User: How does this starting nanobody sit on its target, an 8-oxo-dGTP diphosphatase from Spirochaetota?

Nanobody: EVQLVESGGGLVQPGGSLRLSCAASGFSISKMILSWVRQAPGKGLEWIGEITISGRTSYNPSLKSLVTISRDNSKNTLYLQMNSLRAEDTATYYCTALSIYYENLDDVLEYWGQGTTVTVSS

Target: MEERNTTAGIVRQDGKLLIAKRVEGGPVGGLWEFVGGKCRHCETPEEALVREFEEELGISVVVGKLLATHTFENNHVRYHLGAYEVKRVDSKPITLSVHTEIAWVSFSELDAYTFPPSDQAIISQLR

In silico complex, binder last:
């Protein structure tokens, strides 16, 4: 079975968490998520997160500690998801490419949003 | 020890061009977010632009047409190309670096070079 690393970035600002809603379509279309994605060949999770935030939100970030992990399978691939602290380090405007909106939400507000199972598993570990 | 050393500054005539270099030691620039910042005499700091680990660049909109940031990972060196220089471009130019990883995000620290001075004058 093929194995891959994937990432989620947990951005905290003023007691709130950054979440983003995926464009409609596909298996996770219209769901909310923490921004992240798959690691490329020879790419560390930190490098992947810096790239994913740049590509998806147009912003520069730095990466901190691993906060949570979750292993899941999809289409005969075993994914090792790591959720990392992430801090925004620029002031460029956010530009969306694969998301329709973002939200800054308190931890208690997360229950009002629909996440994929993998993101829900991360949320349970952050409590 | 992390060091950034700028060079290539000096006197240049209005309308001229200049390329500044920033040589890094003690770390690999390929794993850093790199920026250029300048400070004109008696003024505050002005962000010029950045280049990320993927090689994408972003610029201060007021300077975007006049500057180009690039890097050479094999020489561990960041560059700033400036064109059509004007008297108001007289400043000390600094390069900066941020690691992409910090064990504690409260300890994020930007590294700075000593600066190189550019004077645009007839």
């Amino acid at each position: 079975m093929e194995e891959r690393n994937t990432t989620a970035g947990i951005v905290r600002q003023d007691g709130k968490l950054l979440i983003a809603k995926r464009v409609e379509g596909g298996p996770v279309g219209g769901l909310w998520e923490f921004v992240g994605g798959k690691c490329r060949h020879c790419e560390t999770p930190e490098e992947a997160l810096v790239r994913e935030f740049e590509e998806e939100l147009g912003i520069s970030v730095v990466v901190g500690k691993l906060l949570a992990t979750h292993t899941f399978e999809n289409n005969h691939v075993r994914y090792h998801l790591g959720a990392y602290e992430v801090k925004r380090v620029d002031s460029k405007p956010i530009t969306l490419s694969v998301h329709t909106e973002i939200a800054w939400v308190s931890f208690s507000e997360l229950d009002a949003y629909t996440f994929p199972p993998s993101d829900q598993a991360i949320i349970s570990q952050l409590r | 020890e992390v060091q950034l050393v700028e060079s290539g500054g000096g006197l240049v005539q209005p309308g001229g061009s200049l390329r500044l270099s920033c040589a890094a030691s003690g770390f690999s620039i390929s794993k850093m977010i790199l920026s250029w910042v300048r400070q004109a005499p008696g003024k505050g700091l002005e962000w010029i632009g950045e280049i990320t680990i993927s090689g994408r660049t972003s610029y201060n909109p007021s300077l975007k047409s006049l500057v180009t940031i690039s890097r050479d990972n094999s020489k561990n060196t960041l560059y700033l190309q400036m064109n059509s220089l004007r008297a108001e471009d007289t400043a000390t130019y600094y390069c900066t670096a941020l690691s992409i990883y910090y064990e504690n995000l409260d300890d994020v620290l930007e590294y700075w070079g000593q600066g190189t001075t550019v004077t645009v004058s007839s």

Reply: It spans a helix and the neighbouring strands. With each chain numbered sequentially, CDR3 residues Ile100 and Tyr102 form backbone hydrogen bonds with target Val63, while binder Leu98, Tyr101 and Leu105 pack nearby. On the helix, binder Lys31 and Ile53 meet target Glu47, and binder Thr52 hydrogen-bonds to target Glu54. Binder Glu50 and Ser58 hold the target's loop residue Lys92.

All structures and outcomes here are computed from predicted interfaces, not measured.

User: What does the binder mutation I33V do?

Reply: The variant ranks worse. In CDR1, Ile33 grazes target Ser60, Val61 and Val62, whereas the shorter valine reaches only Ser60. Even this light contact may be useful.

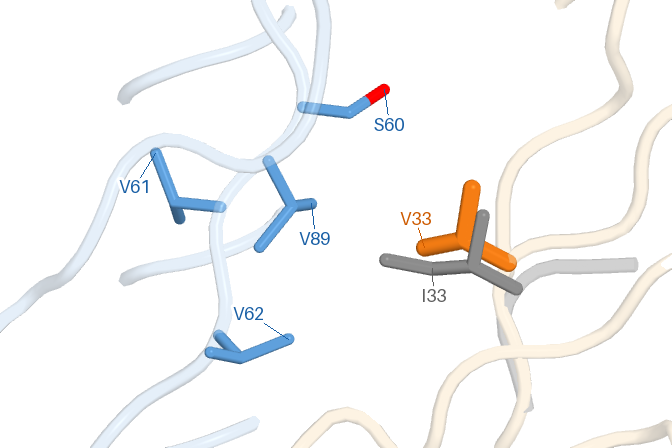
I33V beside target Ser60, Val61 and Val62, with the old side chain gray, the new one orange and the target blue. Here and below, any dashes link polar atoms that lie close in one sampled model; some don't hold up in repeat predictions, and the text doesn't count them.

User: What about Y101N in CDR3?

Reply: It is predicted to bind far worse. The tyrosine rests against target Glu46 and Gly64. With asparagine, the binder cannot be placed reliably, so the cause is uncertain.

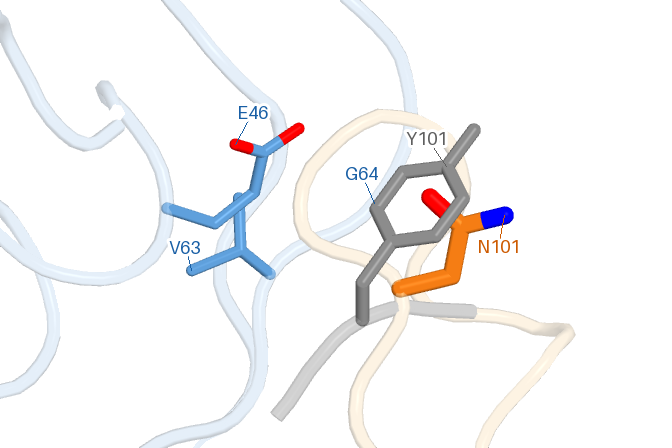
Y101N laid onto the earlier pose, near target Glu46, Val63 and Gly64.

User: And L98D?

Reply: The modelled interaction gets much weaker. Binder Leu98 lies against target Val89, and the variant has no dependable pose. A carboxylate is probably costly to bury beside that hydrophobic side chain.

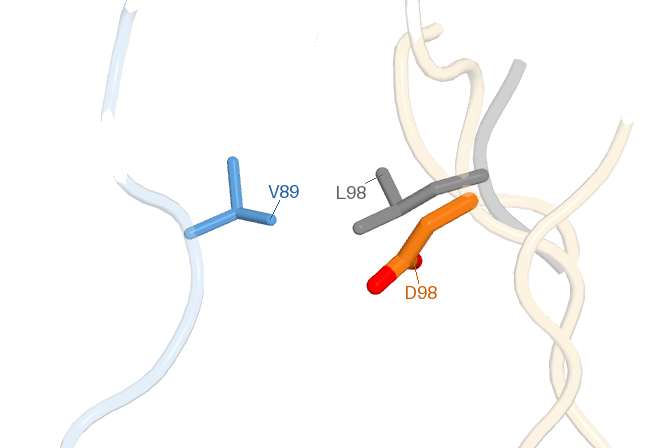
L98D laid onto the earlier pose, near target Val89.

User: What if I33V, S99F, I100L and Y101I come together?

Reply: This variant ranks far worse, and its placement is uncertain. Among the residues replaced is Ile100, which fits against Glu46, Glu47 and Val50 on the target helix. Leucine's different branching might disturb that fit, but no single mutation can be blamed.

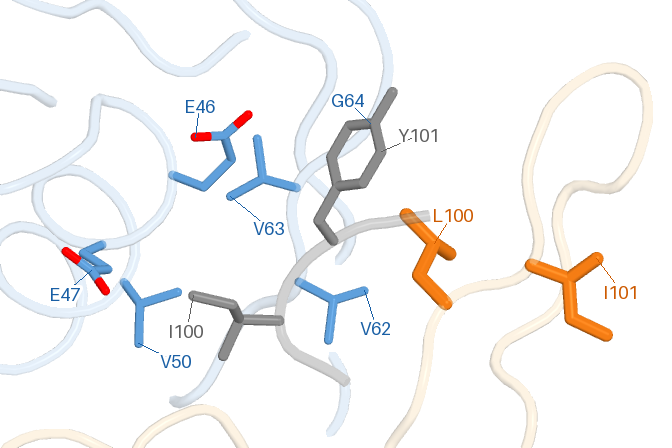
I100L and Y101I laid onto the earlier pose, near target Glu46, Glu47, Val50 and Gly64.

User: How do S54T and Y102F fare?

Reply: The modelled interface improves, making this the current lead. In CDR2, Ser54 only brushes target Glu54, while threonine hydrogen-bonds to it and packs against target Arg51. Binder Phe102 keeps the tyrosine's packing on target Val62 and its backbone bond to Val63. The new contacts point to the threonine, though neither mutation is isolated.

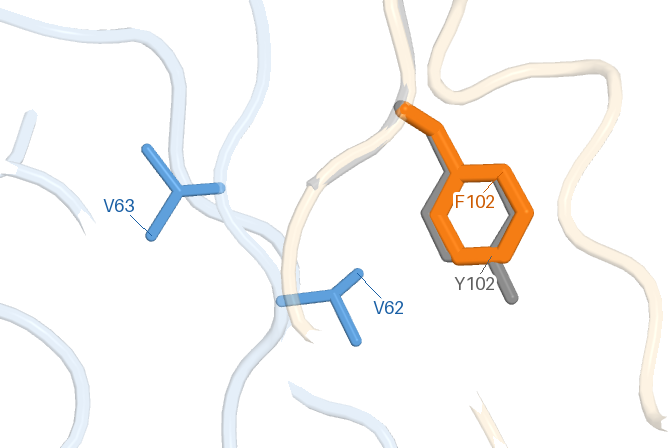
Y102F beside target Val62 and Val63.

User: What does I53T do to that lead?

Reply: The variant is expected to be a much weaker binder. Binder Ile53 covers target Glu47 and Val50, but the smaller, more polar threonine makes no lasting contact. Its neighbours Thr52 and Thr54 also lose their hydrogen bonds to target Glu54, and the packing on target Arg51 goes. The isoleucine seems to anchor CDR2 on the helix.

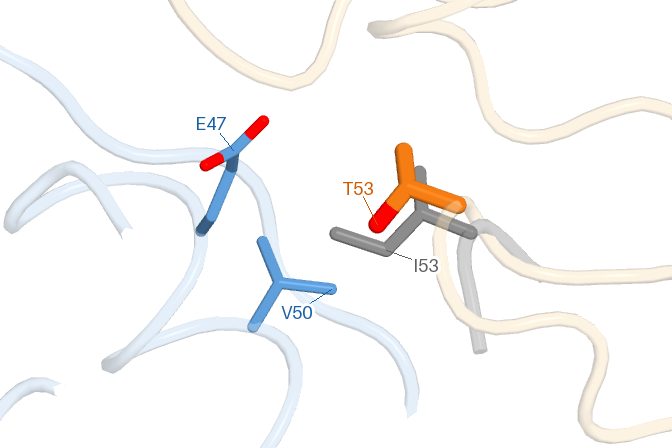
I53T beside target Glu47 and Val50.

User: And Y101I with L105Y?

Reply: The modelled interface deteriorates. Binder Ile101 keeps target Glu46 but loses Gly64, and binder Tyr105 gives up the leucine's packing on target Gly64 and Val86. A new hydrogen bond to the backbone of target Arg12 and wider packing by binder Phe102 apparently fail to compensate. Either mutation could be responsible.

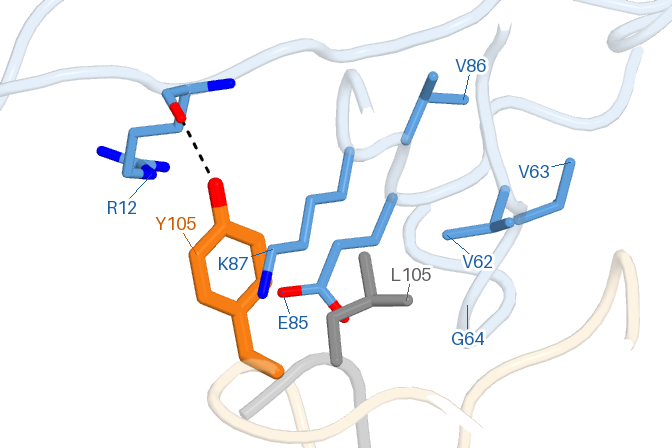
L105Y among target Arg12, Gly64, Glu85, Val86 and Lys87.

User: What happens with T52S and F102V?

Reply: Predicted binding is about the same, so neither is kept. Binder Ser52 loses its packing on target Glu54 but retains the hydrogen bond. Binder Val102 still meets target Val62 and pairs with Val63, and binder Leu105 now reaches Val62 too. A ring at position 102 looks dispensable.

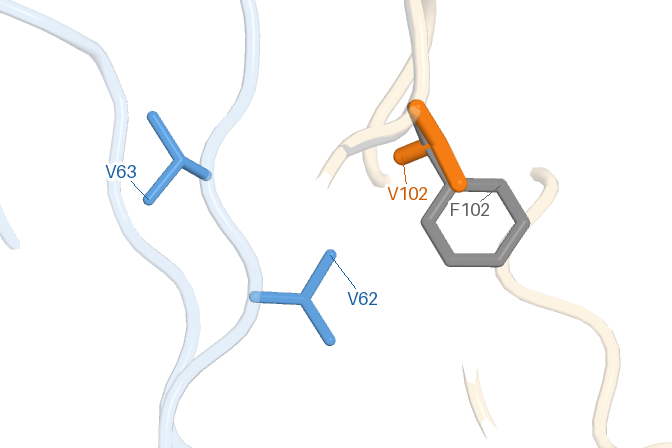
F102V beside target Val62 and Val63.

User: How about K31S, T54R, S58W and Y101F?

Reply: Together they are predicted to bind worse. Binder Ser31 loses the salt bridge to target Glu47. Binder Arg54 drops the hydrogen bond to target Glu54 and brings positive charge near target Arg40 and Arg51. The tryptophan trades a hydrogen bond to target Lys92 for packing there and on Gly58, while the phenylalanine keeps the tyrosine's contacts. Poorer charge matching is plausible, but the effects cannot be separated.

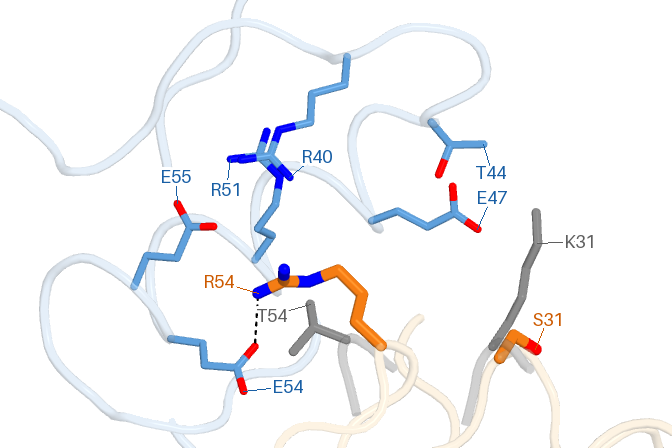
T54R and K31S near target Arg40, Glu47, Arg51 and Glu54.

User: And S58T with L98R?

Reply: That pair ranks far worse. Binder Thr58 touches target Lys92 without the serine's hydrogen bond. Binder Arg98 still lies on target Val62 and Val89, but puts a charge on a hydrophobic patch. This echoes L98D, although the lost bond may also matter.

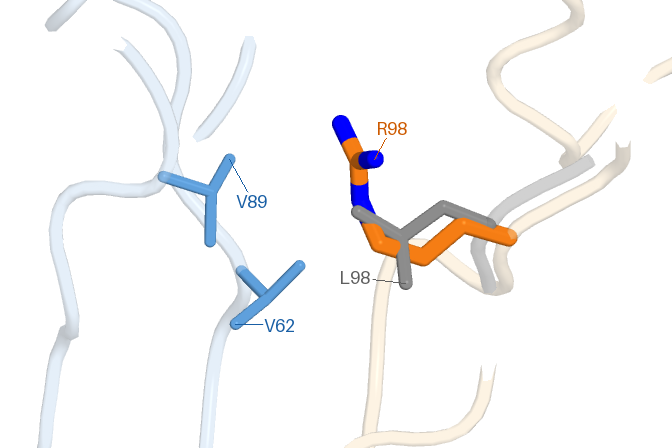
L98R beside target Val62 and Val89.

User: What does S30N do in CDR1?

Reply: The modelled interaction gets stronger, and the variant becomes the current lead. Neither serine nor asparagine touches the target consistently, so the contacts do not explain the gain.

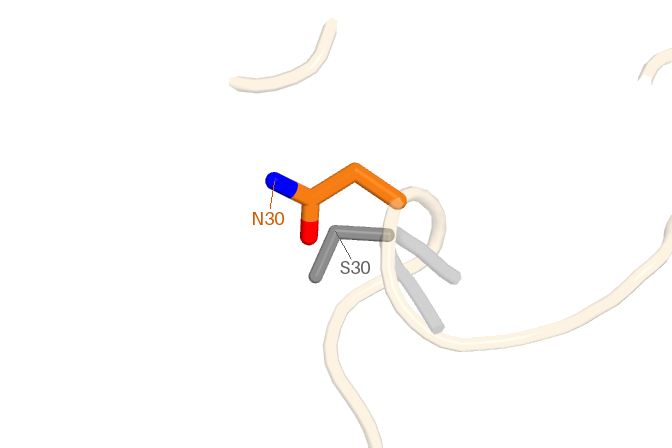
S30N, with no target residue close enough to draw.

User: What about L34M with T52S?

Reply: This is expected to be a stronger binder, and both mutations carry forward. Binder position 34 has no stable target contact before or after, and Ser52 keeps the hydrogen bond to target Glu54 while losing the packing. Methionine might adjust the nanobody's interior, but the contacts offer no clear reason.

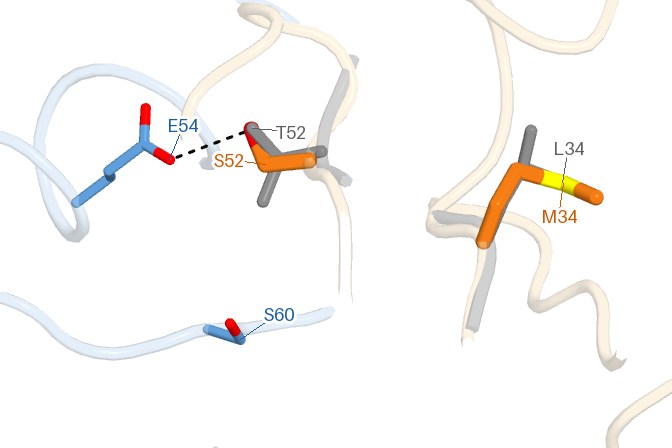
T52S and L34M, with target Glu54 and Ser60.

User: And M32Y?

Reply: It ranks about the same, so the current lead stands. Neither side chain at this CDR1 position engages the target steadily.

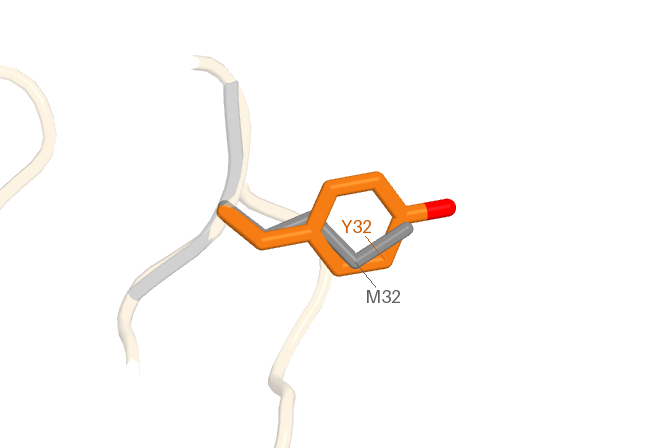
M32Y, with no target residue near enough to show.

User: What comes of S28L, I29V, S99P and L109S?

Reply: The variant is predicted to bind better, and all four join the current lead. Binder Pro99 skims target Val62 just as the serine does, and the other three make no persistent contact. However, binder Val108 now packs against Val62. Proline might favor a useful CDR3 shape, though the credit belongs to the group.

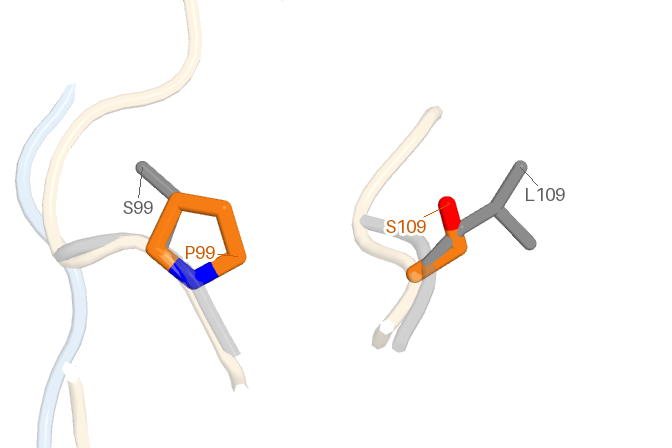
S99P and L109S, with no target residue within drawing range.

User: How does L105I fare?

Reply: Predicted binding is essentially unchanged, and leucine stays. Isoleucine keeps the packing on target Glu85 and Lys87 but loses Gly64, Val86 and the backbone bond to Lys87. Binder Val108 also leaves target Val62. The contacts do not show why these losses cost so little.

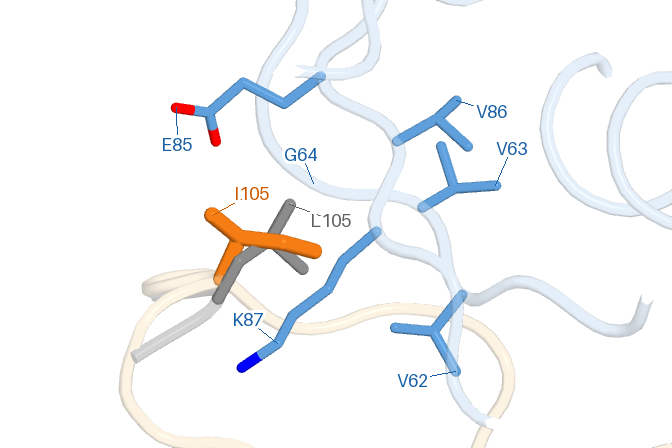
L105I among target Gly64, Glu85, Val86 and Lys87.

User: What about S52K?

Reply: The modelled interface deteriorates sharply. Lysine lies against target Glu54 without the serine's hydrogen bond and approaches the like-charged target Lys92. Binder Glu50 loses its salt bridge to Lys92, and binder Thr54 and Ser58 lose packing. Bulk and repulsion probably outweigh a new salt bridge from binder Arg56 to target Glu54.

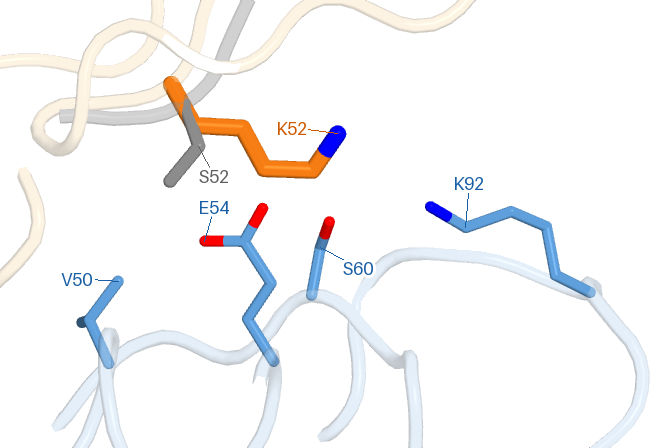
S52K among target Val50, Glu54, Ser60 and Lys92.

User: And Y101T?

Reply: It ranks about level with the current lead and is not kept. Threonine holds on to target Glu46 while losing Gly64. The ring seems unnecessary in this background, so its loss alone may not explain Y101N.

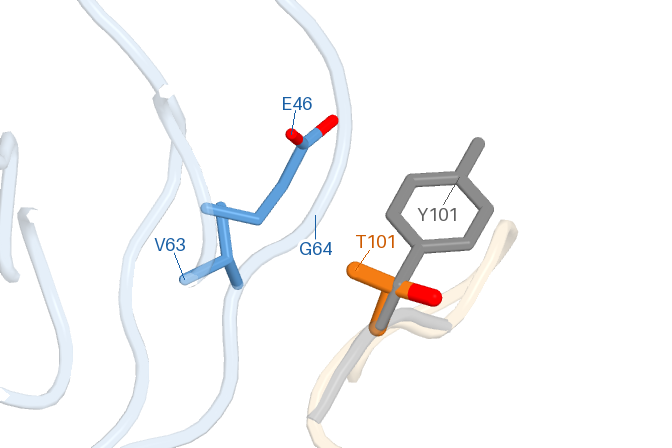
Y101T beside target Glu46, Val63 and Gly64.

User: Which design comes out best overall?

Reply: The one carrying S28L, I29V, S30N, L34M, T52S, S54T, S99P, Y102F and L109S. It ranks far better than the start, and its interface is predicted with confidence.

Its sequence: EVQLVESGGGLVQPGGSLRLSCAASGFLVNKMIMSWVRQAPGKGLEWIGEISITGRTSYNPSLKSLVTISRDNSKNTLYLQMNSLRAEDTATYYCTALPIYFENLDDVSEYWGQGTTVTVSS

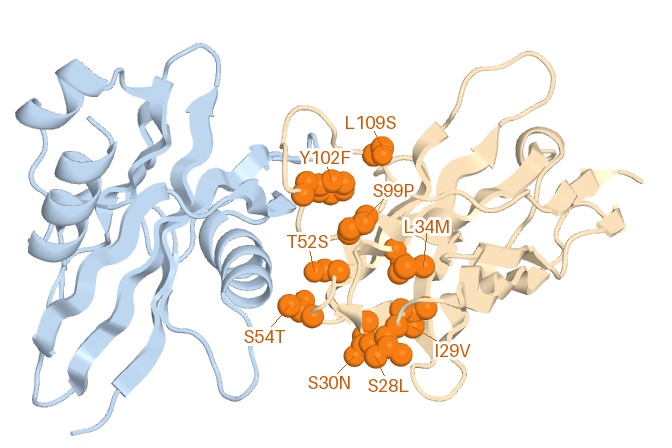
The final complex, with the target pale blue, the binder pale orange and side chains that differ from the start as orange spheres.

User: So what does this target want from a binder?

Reply: The predictions favor a CDR3 that pairs its backbone with target Val63 through positions 100 and 102, with hydrophobic side chains at 98, 100, 102, 105 and 108. These cover target Val50, Val62, Val89 and the strand around Val86. The binder appears to tolerate Thr101, Val102 or Ile105.

On the helix, they favor binder Ile53 as a hydrophobic anchor, flanked by small hydroxyl side chains at 52 and 54 that bond to target Glu54. The best design also keeps binder Lys31 paired with target Glu47, and binder Glu50 and Ser58 with target Lys92.

They disfavor charge at binder position 98, threonine at 53, asparagine at 101 and shortening Ile33. Positive charge at binder position 52, and possibly 54, also looks unfavorable, since the target's own basic residues lie close by.